The target is an Fe-S-cluster-containing hydrogenase component 2 from Bacillota, and the sequence shown may be only one domain of it. Proteins of this kind typically use cysteines to hold iron-sulfur clusters that pass electrons along.

Everything below, structures and outcomes alike, was computed. Nothing was measured in an assay, so whether any of these designs really binds is unknown.

Target sequence: MATKMVGIKEKCVGCRICELACSINLEGVFNPKLSKIQIERGKGALDLPHVCYQCEKAACSQVCPVDAIEMEEDTGIWRLDKEACIGCGTCIDACPYGAIFMEPNNRYAIKCEICEDLHCKESCPNGALELQK

The binder is a nanobody, numbered straight along the chain.

Starting binder sequence: QVKLQQSGGGLVQPGGSLRLSCAASESSSGVLAMGWYRQAPGNQRELVATILYRGRIYYADSVKGRFTISRDNAKNTVYLQMNNLEPGDTAVYYCNLYLRDEEGHYLKYWGQGTQVTVSS

Predicted starting complex, target first:
Amino acid sequence: MATKMVGIKEKCVGCRICELACSINLEGVFNPKLSKIQIERGKGALDLPHVCYQCEKAACSQVCPVDAIEMEEDTGIWRLDKEACIGCGTCIDACPYGAIFMEPNNRYAIKCEICEDLHCKESCPNGALELQK
Amino acid sequence: QVKLQQSGGGLVQPGGSLRLSCAASESSSGVLAMGWYRQAPGNQRELVATILYRGRIYYADSVKGRFTISRDNAKNTVYLQMNNLEPGDTAVYYCNLYLRDEEGHYLKYWGQGTQVTVSS
């Protein structure tokens, strides 16, 4: 069963440290728009972490016209090949969790693929990000 | 340059059916996907169904089992058969086409939109 990163909005304080930790450690740059987790400002100061749920029936894979999103068999993780991606955005439209984003130059989509060091989870001061099975 | 011409639509009672059509003006090569989106007043445009070049089909959960997308490659036309319509299906429906041209550019085209109204 695939491991997934789950955001707990009741614990999220909207500090966005997770976005910075993700982008600097995975992309080498301080740019929240390259983060594979993104925080939506909610009503009444309730913020919503958007992070890929690692769905069993991945709508994003089903709609990809170039098959850039495939499950890695040994981990069960859905991986997006940015080299294959054409930037069409259909996967973003299909994701029920709003957890797929377009990189700033509209060249390819990005999503969380469960990095080894769990930078977002380890940086969160309130435990708003958890691994689940 | 490809142009998308939509037809069908109209006013129907709950439980009724409609069939939408979207014809591409020419290109039979380079097509990656054709699909249908809809937009109700005050809402974002949402994906309804798409059919990929290789025939793989996706439906939004809200229409699964009620809507059927199909394609006639000879006529470069995509269809949306909408059965058991509900008031919540009321929207302007847009077809789209995604293709790769002969120079390697990825292009997206939209139809003009077709109103579907479901009312008692």
């Amino acid at each position: 069963m695939a491991t997934k990163m789950v955001g707990i909005k009741e614990k999220c304080v909207g500090c966005r440290i997770c976005e910075l930790a993700c982008s600097i450690n995975l992309e080498g740059v301080f740019n929240p728009k390259l983060s594979k987790i993104q925080i939506e400002r909610g009503k009444g100061a309730l913020d919503l972490p958007h992070v890929c749920y690692q769905c069993e029936k991945a709508a994003c894979s089903q709609v990809c016209p170039v098959d850039a999103i495939e499950m890695e068999e040994d981990t069960g993780i859905w991986r997006l090949d940015k080299e294959a991606c054409i930037g069409c955005g259909t996967c973003i439209d299909a994701c029920p969790y709003g957890a797929i984003f377009m990189e700033p130059n509209n060249r390819y989509a990005i999503k969380c693929e469960i990095c080894e060091d769990l930078h977002c989870k380890e940086s969160c001061p309130n435990g708003a990000l958890e691994l689940q099975k | 340059q490809v142009k998308l011409q939509q037809s069908g639509g109209g006013l129907v009672q709950p439980g009724g059916s409609l069939r939408l059509s979207c014809a591409a003006s020419e290109s039979s090569s380079g097509v990656l996907a054709m699909g249908w989106y809809r937009q109700a007043p005050g809402n974002q445009r949402e994906l309804v169904a798409t059919i990929l070049y290789r025939g793989r089909i996706y439906y939004a959960d809200s229409v699964k089992g009620r809507f059927t997308i199909s394609r006639d490659n000879a006529k470069n036309t995509v269809y949306l058969q909408m059965n058991n319509l509900e008031p919540g299906d009321t929207a302007v429906y847009y077809c789209n086409l995604y293709l790769r041209d002969e120079e390697g550019h990825y292009l997206k085209y939209w139809g003009q939109g077709t109103q579907v109204t479901v009312s008692s």

The site on the target combines helix residues (A59, S61, Q62, V63, T90, D93, A94) with loop residues (K57, C64, P65, D67, I86, G87, C88). It is largely nonpolar, with acidic D67 and D93 as its charged spots alongside basic K57.

In the starting model, the binder's CDR2 covered one side of this site. Y58 lay across A59, Q62, V63 and A94, while T50 and L52 touched V63, and L52 also reached P65. R54 and R56 formed salt bridges with D67. CDR3 covered the other side: Y98 and Y106 rested on I86, and Y98 and K108 hydrogen-bonded to the backbone of C88. From the framework, Y37 bonded to D93 and L47 touched A94. This was the first working design.

## Step 1: L52→R

Should the binder carry L52→R, its predicted affinity for the target will hold about steady. The working design stayed as it was. L52, in CDR2, had rested on the target's V63 and P65. R52 instead made a salt bridge with D67 and hydrogen-bonded to the backbone of C64. In exchange, R56 lost its own bonds to the backbone of Q62 and C64, and T50 lost V63. The likely reason for the tie is that the new polar contacts merely replaced old ones.

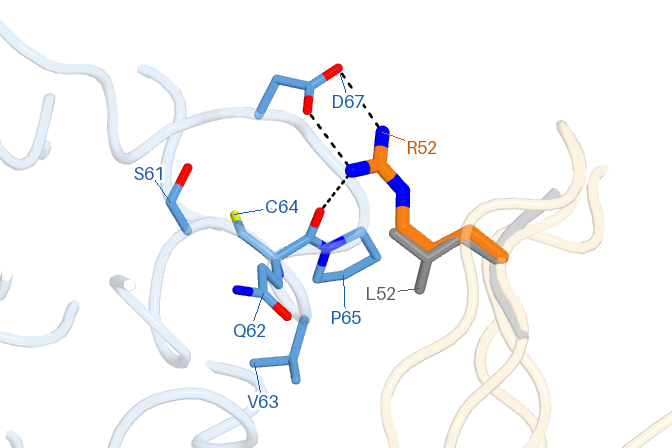
L52→R on the binder, with the old side chain in gray, the new one in orange and target residues including V63, C64, P65 and D67 in blue. Throughout, dashed lines are the polar contacts of just the one model drawn; some don't hold up in repeat predictions, and the text doesn't count them.

## Step 2: Y106→Q

Probably, Y106→Q leaves the binder binding the target much less tightly, according to the prediction. The swap was dropped. Y106, in CDR3, had its ring against the target's I86. The model could not place the Q106 variant reliably, so no new contacts can be read. A plausible reason is that Q is polar and has no ring to offer a greasy residue such as I86.

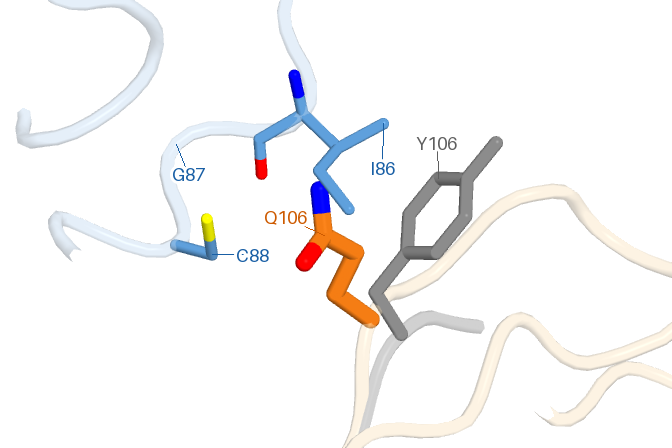
Y106→Q on the binder, laid onto the earlier design's pose, near I86, G87 and C88 of the target.

## Step 3: Y106→I

If this binder is edited by Y106→I, it is predicted to bind the target far less strongly. The working design still carried Y106. Here the replacement was hydrophobic, like the target's I86 that Y106 had touched, yet the model again gave no dependable placement. Greasiness alone was apparently not enough, perhaps because I is smaller than Y and lacks its flat ring.

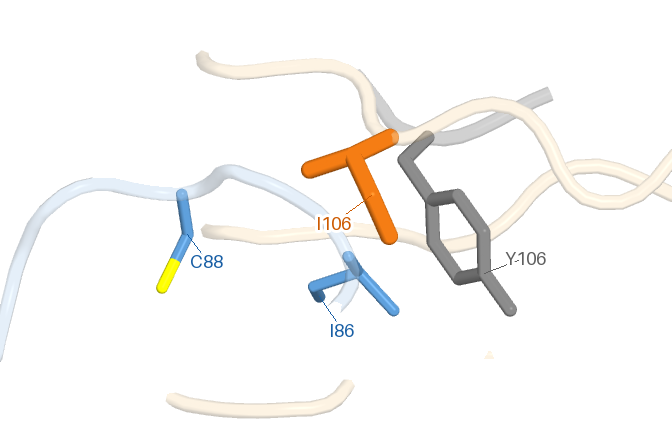
Y106→I on the binder, laid onto the earlier design's pose, near I86 and C88 of the target.

## Step 4: Y58→M

Comment attached to Y58→M: by prediction, it seems to hurt binding badly. The swap was not kept. Y58, in CDR2, had spread over the target's A59, Q62, V63 and A94, more residues than any other binder side chain touched. M58 came without a pose to trust, so its contacts are unknown. M is hydrophobic but flexible and not aromatic, which may make it a poor stand-in for a broad ring.

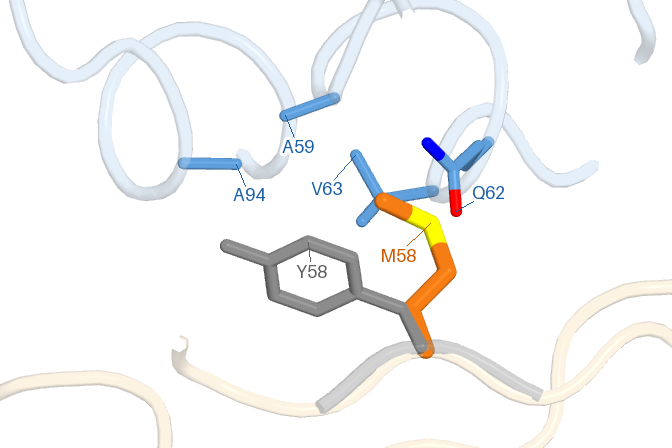
Y58→M on the binder, laid onto the earlier design's pose, near A59, Q62, V63 and A94 of the target.

## Step 5: Y106→W

Should the binder carry Y106→W, its predicted affinity for the target will rise. The gain was plain, and W106 entered the working design. Y106 had touched only I86. W106 covered I86, G87 and C88 and also hydrogen-bonded to the backbone of I86, while R56 gained contact with Q62. The larger aromatic side chain probably helped by covering more of this loop.

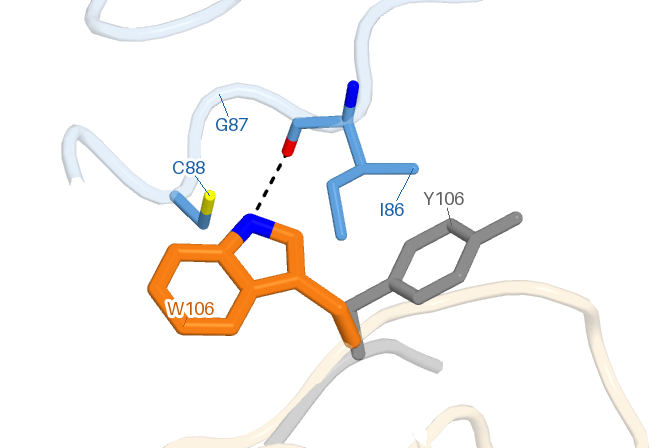
Y106→W on the binder, near I86, G87 and C88 of the target.

## Step 6: A33→Q

Probably, A33→Q leaves the binder binding the target about as tightly, by the model's estimate. The swap was not carried forward. A33, in CDR1, had only grazed the target's P65. Q33 hydrogen-bonded to T90 and to the backbone of V63, and lay against T90. Meanwhile W106 lost its bond to I86 and its contacts with G87 and C88. The gains in CDR1 may have been offset by the losses in CDR3.

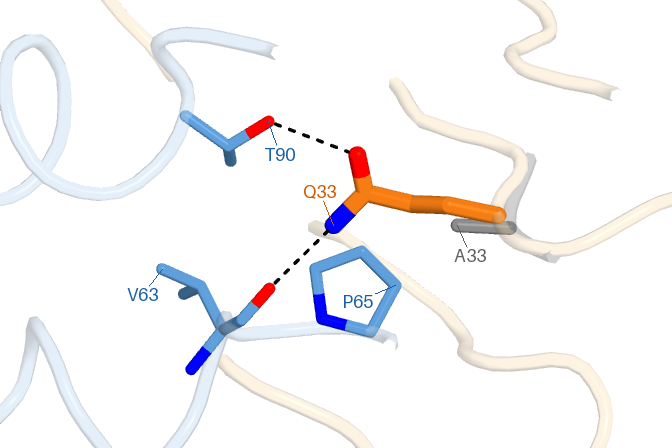
A33→Q on the binder, near V63, P65 and T90 of the target.

## Step 7: A33→Q, H105→N and W106→Y

If this binder is edited by A33→Q, H105→N and W106→Y together, it is predicted to bind the target more strongly. The improvement was plain, and all three swaps joined the working design. Q33 made the same contacts with V63 and T90 as in Step 6. Y106 went back to touching I86 alone, Y98 also reached I86, and K108 bonded to the backbone of C88. Residue 105, in CDR3, had no steady target contact as H or as N. Q33 beside W106 had brought no gain, so the combination mattered, but the contacts do not show how to divide the credit.

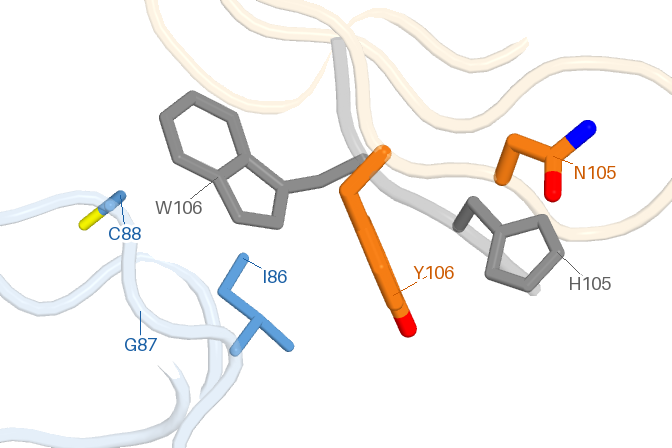
W106→Y and H105→N on the binder, near I86, G87 and C88 of the target.

## Step 8: R56→N, Y58→L and Y98→D

Comment attached to R56→N, Y58→L and Y98→D, made together: they seem, by prediction, to hurt binding severely. None was kept. R56 had held D67 and the backbone of Q62 and C64, Y58 had covered A59, V63 and A94, and Y98 had rested on I86 and C88. The variant had no reliable pose. Putting a charged D where an aromatic ring had met nonpolar I86 looks unfavorable, but this step alone cannot say which swap did the damage.

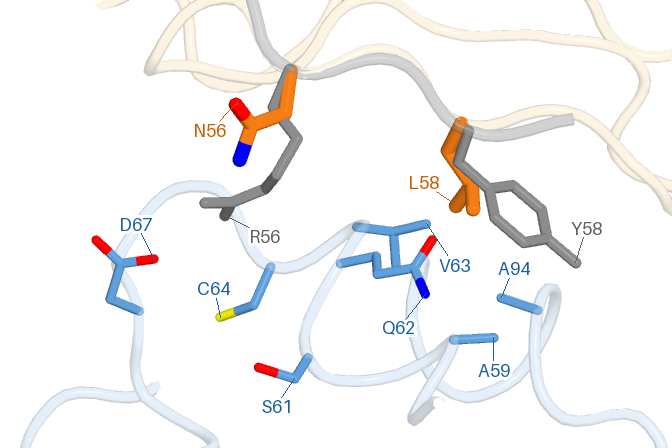
Y58→L and R56→N on the binder, laid onto the earlier design's pose, near target residues including A59, Q62, V63, D67 and A94.

## Step 9: Q33→L

Should the binder carry Q33→L, its predicted affinity for the target will fall sharply. Q33 stayed in the working design. It had hydrogen-bonded to T90 and to the backbone of V63, whereas L33 made only faint contact with those two residues. In CDR3, Y98 gained a bond to the backbone of C88 but left I86, and K108 lost its own bond to C88. The simplest reading is that L cannot make the hydrogen bonds that Q made.

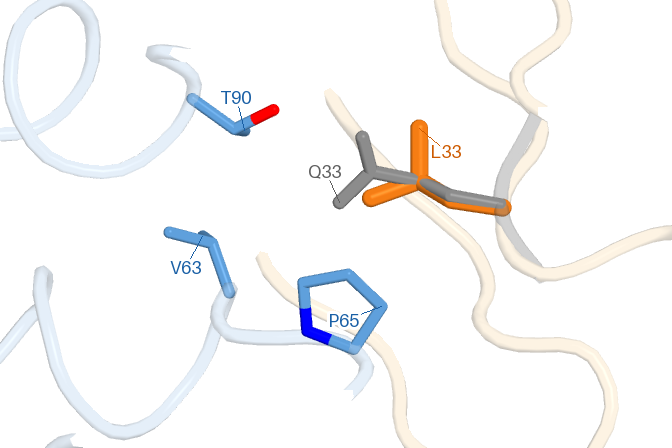
Q33→L on the binder, near V63, P65 and T90 of the target.

## Step 10: Q33→W

Probably, Q33→W leaves the binder binding the target far less tightly, again as a prediction. The swap was rejected. Q33 had fitted beside the target's V63 and T90 while bonding to both. For W33 the model offered no placement worth reading. W is much bulkier than Q, so there may not have been room for it here.

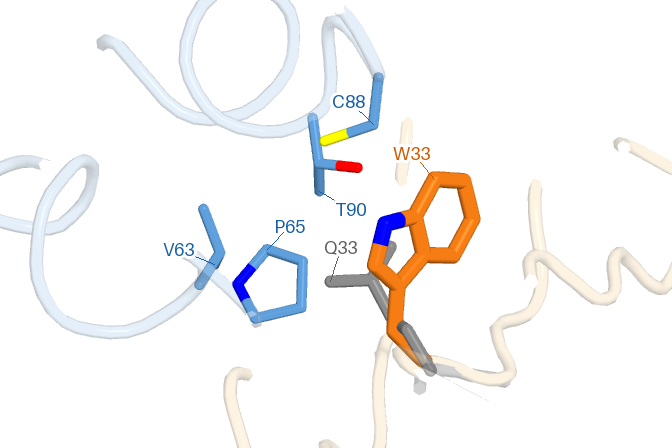
Q33→W on the binder, laid onto the earlier design's pose, near V63, P65, C88 and T90 of the target.

## Step 11: L32→N, Y98→R and Y106→F

If this binder is edited by L32→N, Y98→R and Y106→F together, it is predicted to bind the target less strongly. The loss was plain, and the working design did not change. The binder also settled in a different pose. R98 left I86 and C88 for V63 and the backbone of Q62 and C64. F106 moved from I86 to A59, Q62 and V63, with its backbone bonded to Q62. L32, in CDR1, had brushed P65 and I86, but N32 had no steady contact. With three swaps and a new pose, the cause cannot be pinned to one residue.

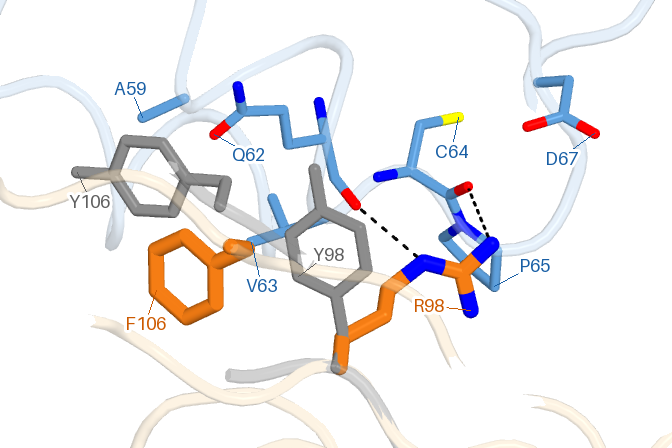
Y98→R and Y106→F on the binder, with the old binder laid onto the new pose, near target residues including A59, Q62, V63 and C64.

## Step 12: Y53→D, Y98→S and Y106→F

Comment attached to Y53→D, Y98→S and Y106→F, made together: they seem to hurt binding greatly, if the prediction holds. All three were dropped. The pose shifted. S98 no longer touched the target, where Y98 had met I86 and C88, and F106 rested on C88 instead of I86. Q33 lost its bond to the backbone of V63 and its contact with T90. Residue 53, in CDR2, had no steady contact before or after. The small, polar S98 probably left nonpolar surface uncovered, though its share of the loss is unknown.

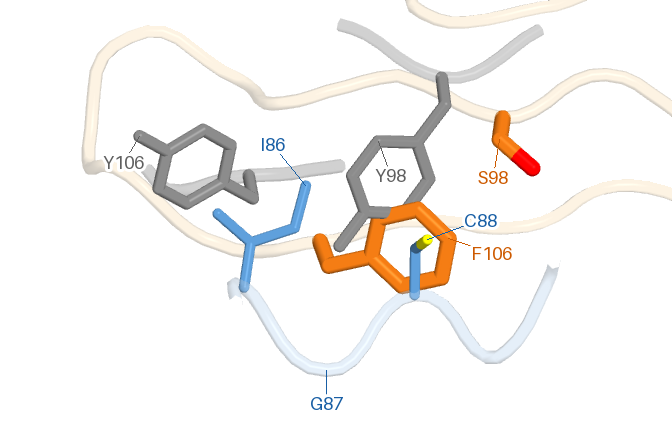
Y106→F and Y98→S on the binder, near I86, G87 and C88 of the target.

## Step 13: Y98→M

Should the binder carry Y98→M, its predicted affinity for the target will stay about level. The working design kept Y98. M98 still lay against the target's C88 but gave up I86, and Q33 lost some contact with T90. M is hydrophobic and fairly long, which may be why it could stand in for Y here.

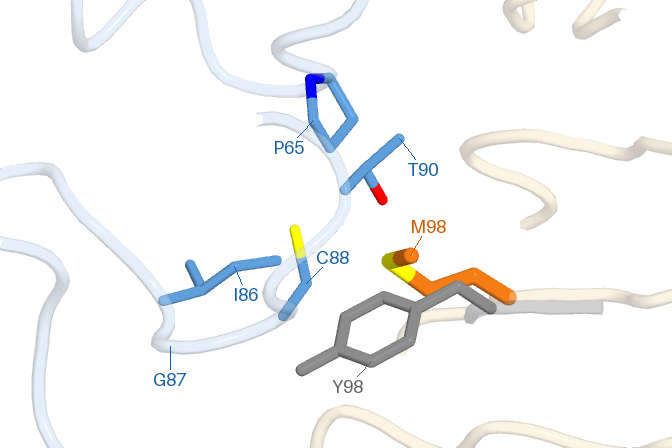
Y98→M on the binder, near P65, I86, G87, C88 and T90 of the target.

## Step 14: R56→M

Probably, R56→M leaves the binder binding the target about as tightly, on the model's reckoning. R56 remained in the working design. M56 kept the contact with the target's Q62 but lost the salt bridge with D67 and the hydrogen bonds to the backbone of Q62 and C64. The contacts alone do not explain why losing so much polar bonding cost so little.

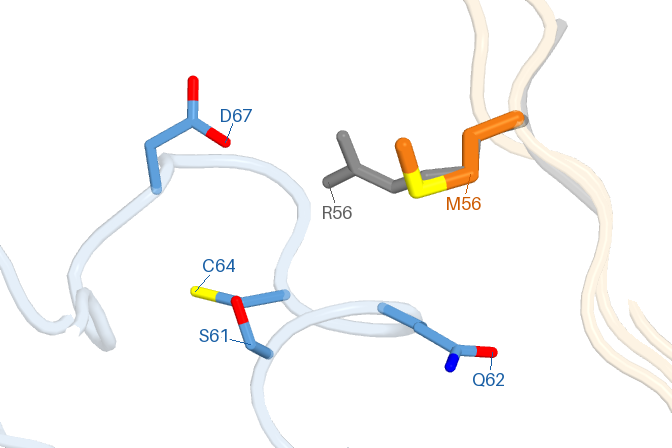
R56→M on the binder, near S61, Q62, C64 and D67 of the target.

## Step 15: Y106→Q

If this binder is edited by Y106→Q, it is predicted to bind the target much less strongly. This was the swap from Step 2, now tried with Q33 and N105 in place, and it was again left out. Y106 had rested on I86, and Q106 once more had no trustworthy pose. As before, the likely problem is a polar side chain without a ring facing a nonpolar residue.

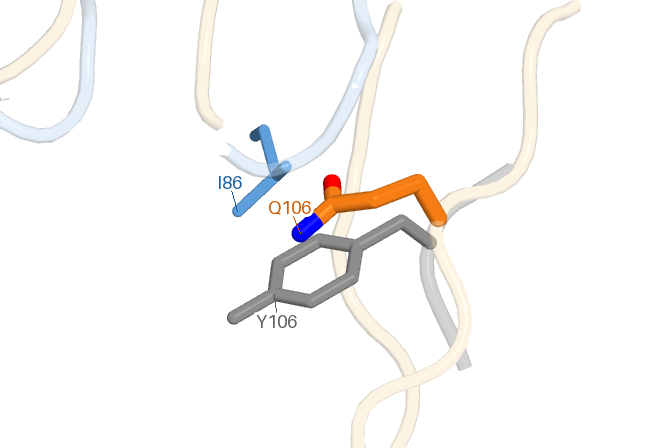
Y106→Q on the binder, laid onto the earlier design's pose, near I86 of the target.

## Step 16: Y58→L

Comment attached to Y58→L: it seems to hurt binding heavily, as far as the model can tell. Y58 stayed. It had covered the target's A59, V63 and A94, and L58 could not be placed with confidence. L is hydrophobic but has no aromatic ring, which probably left it too small for the job. This swap had been one of three in Step 8. Alone, it was enough for a large predicted loss, though the other two may also have contributed there.

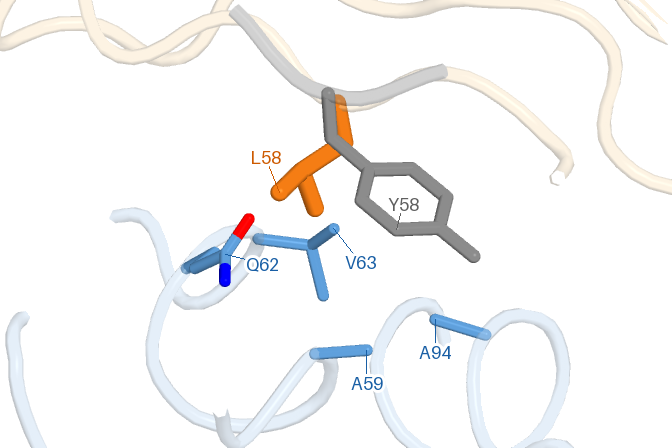
Y58→L on the binder, laid onto the earlier design's pose, near A59, Q62, V63 and A94 of the target.

## Step 17: L52→I

Should the binder carry L52→I, its predicted affinity for the target will hold roughly steady. The swap was not adopted. I52 kept the contact with the target's P65 but lost the one with V63. L and I are similar in size and greasiness, so a near tie is unsurprising.

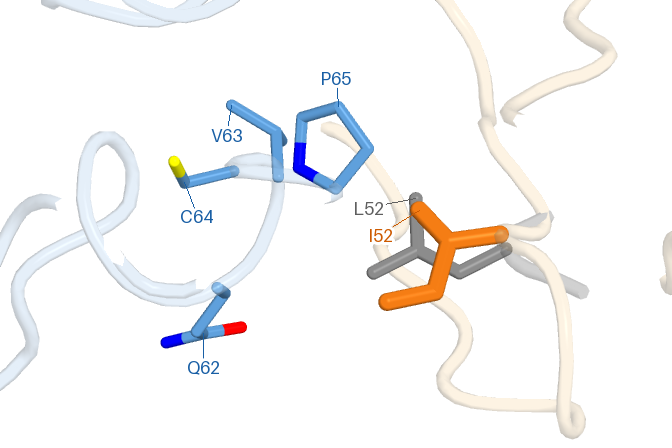
L52→I on the binder, near Q62, V63, C64 and P65 of the target.

## Step 18: Y58→W

Probably, Y58→W leaves the binder binding the target more tightly, by prediction. The gain was plain, and W58 entered the working design. Y58 had rested on A59, V63 and A94. W58 kept all three and added Q62. The larger aromatic surface likely covered this patch more fully.

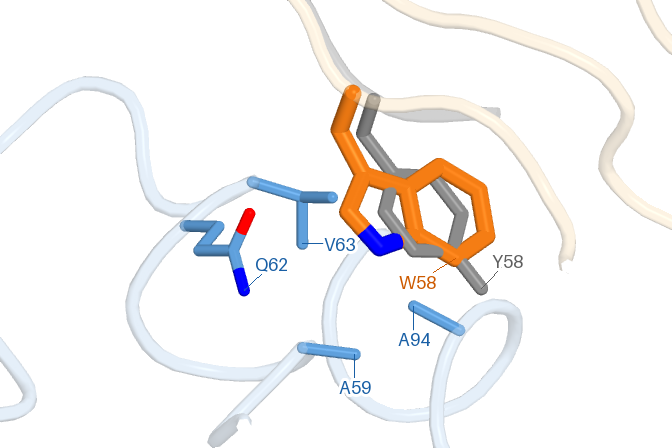
Y58→W on the binder, near A59, Q62, V63 and A94 of the target.

## The best design

The design standing after Step 18 was the best overall, and its predicted binding was far better than the start's. It differed by A33→Q, Y58→W and H105→N. Residue 106 was Y again, as at the outset.

Final binder sequence: QVKLQQSGGGLVQPGGSLRLSCAASESSSGVLQMGWYRQAPGNQRELVATILYRGRIWYADSVKGRFTISRDNAKNTVYLQMNNLEPGDTAVYYCNLYLRDEEGNYLKYWGQGTQVTVSS

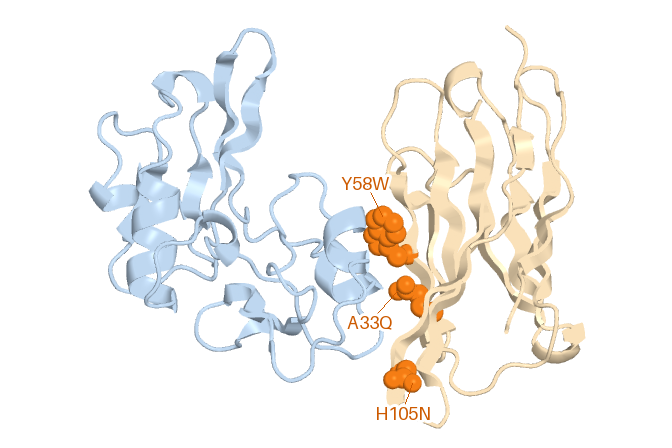
The whole final complex, with the target in pale blue, the binder in pale orange and the side chains that differ from the start as orange spheres.

## What this target wants from a binder

The predictions favor large aromatic side chains at two binder positions. At 58, facing A59, Q62, V63 and A94, W did better than Y, while M and L lost heavily. At 106, beside I86, Y and W both served. W beat Y in the starting design, but a later return to Y came with two other swaps in a better binder, so the choice between them depends on the surroundings. Q and I at 106 are best avoided. F appeared there only in losing combinations, so its own effect is unsettled.

At 33, near V63 and T90, Q is favored in the later design, where L and W both cost a great deal. Its benefit is not unconditional, since replacing A with Q brought no gain beside W106.

Position 98, over I86 and C88, accepted Y or M. R, S and D there appeared only in losing groups of swaps, which argues for caution rather than a firm rule.

Some positions were forgiving. L, I and R were nearly equal at 52, and M matched R at 56. Extra charge aimed at D67 is therefore not a dependable route to improvement. The predictions favor securing broad aromatic cover at 58 and 106 first, then fitting polar contacts around it.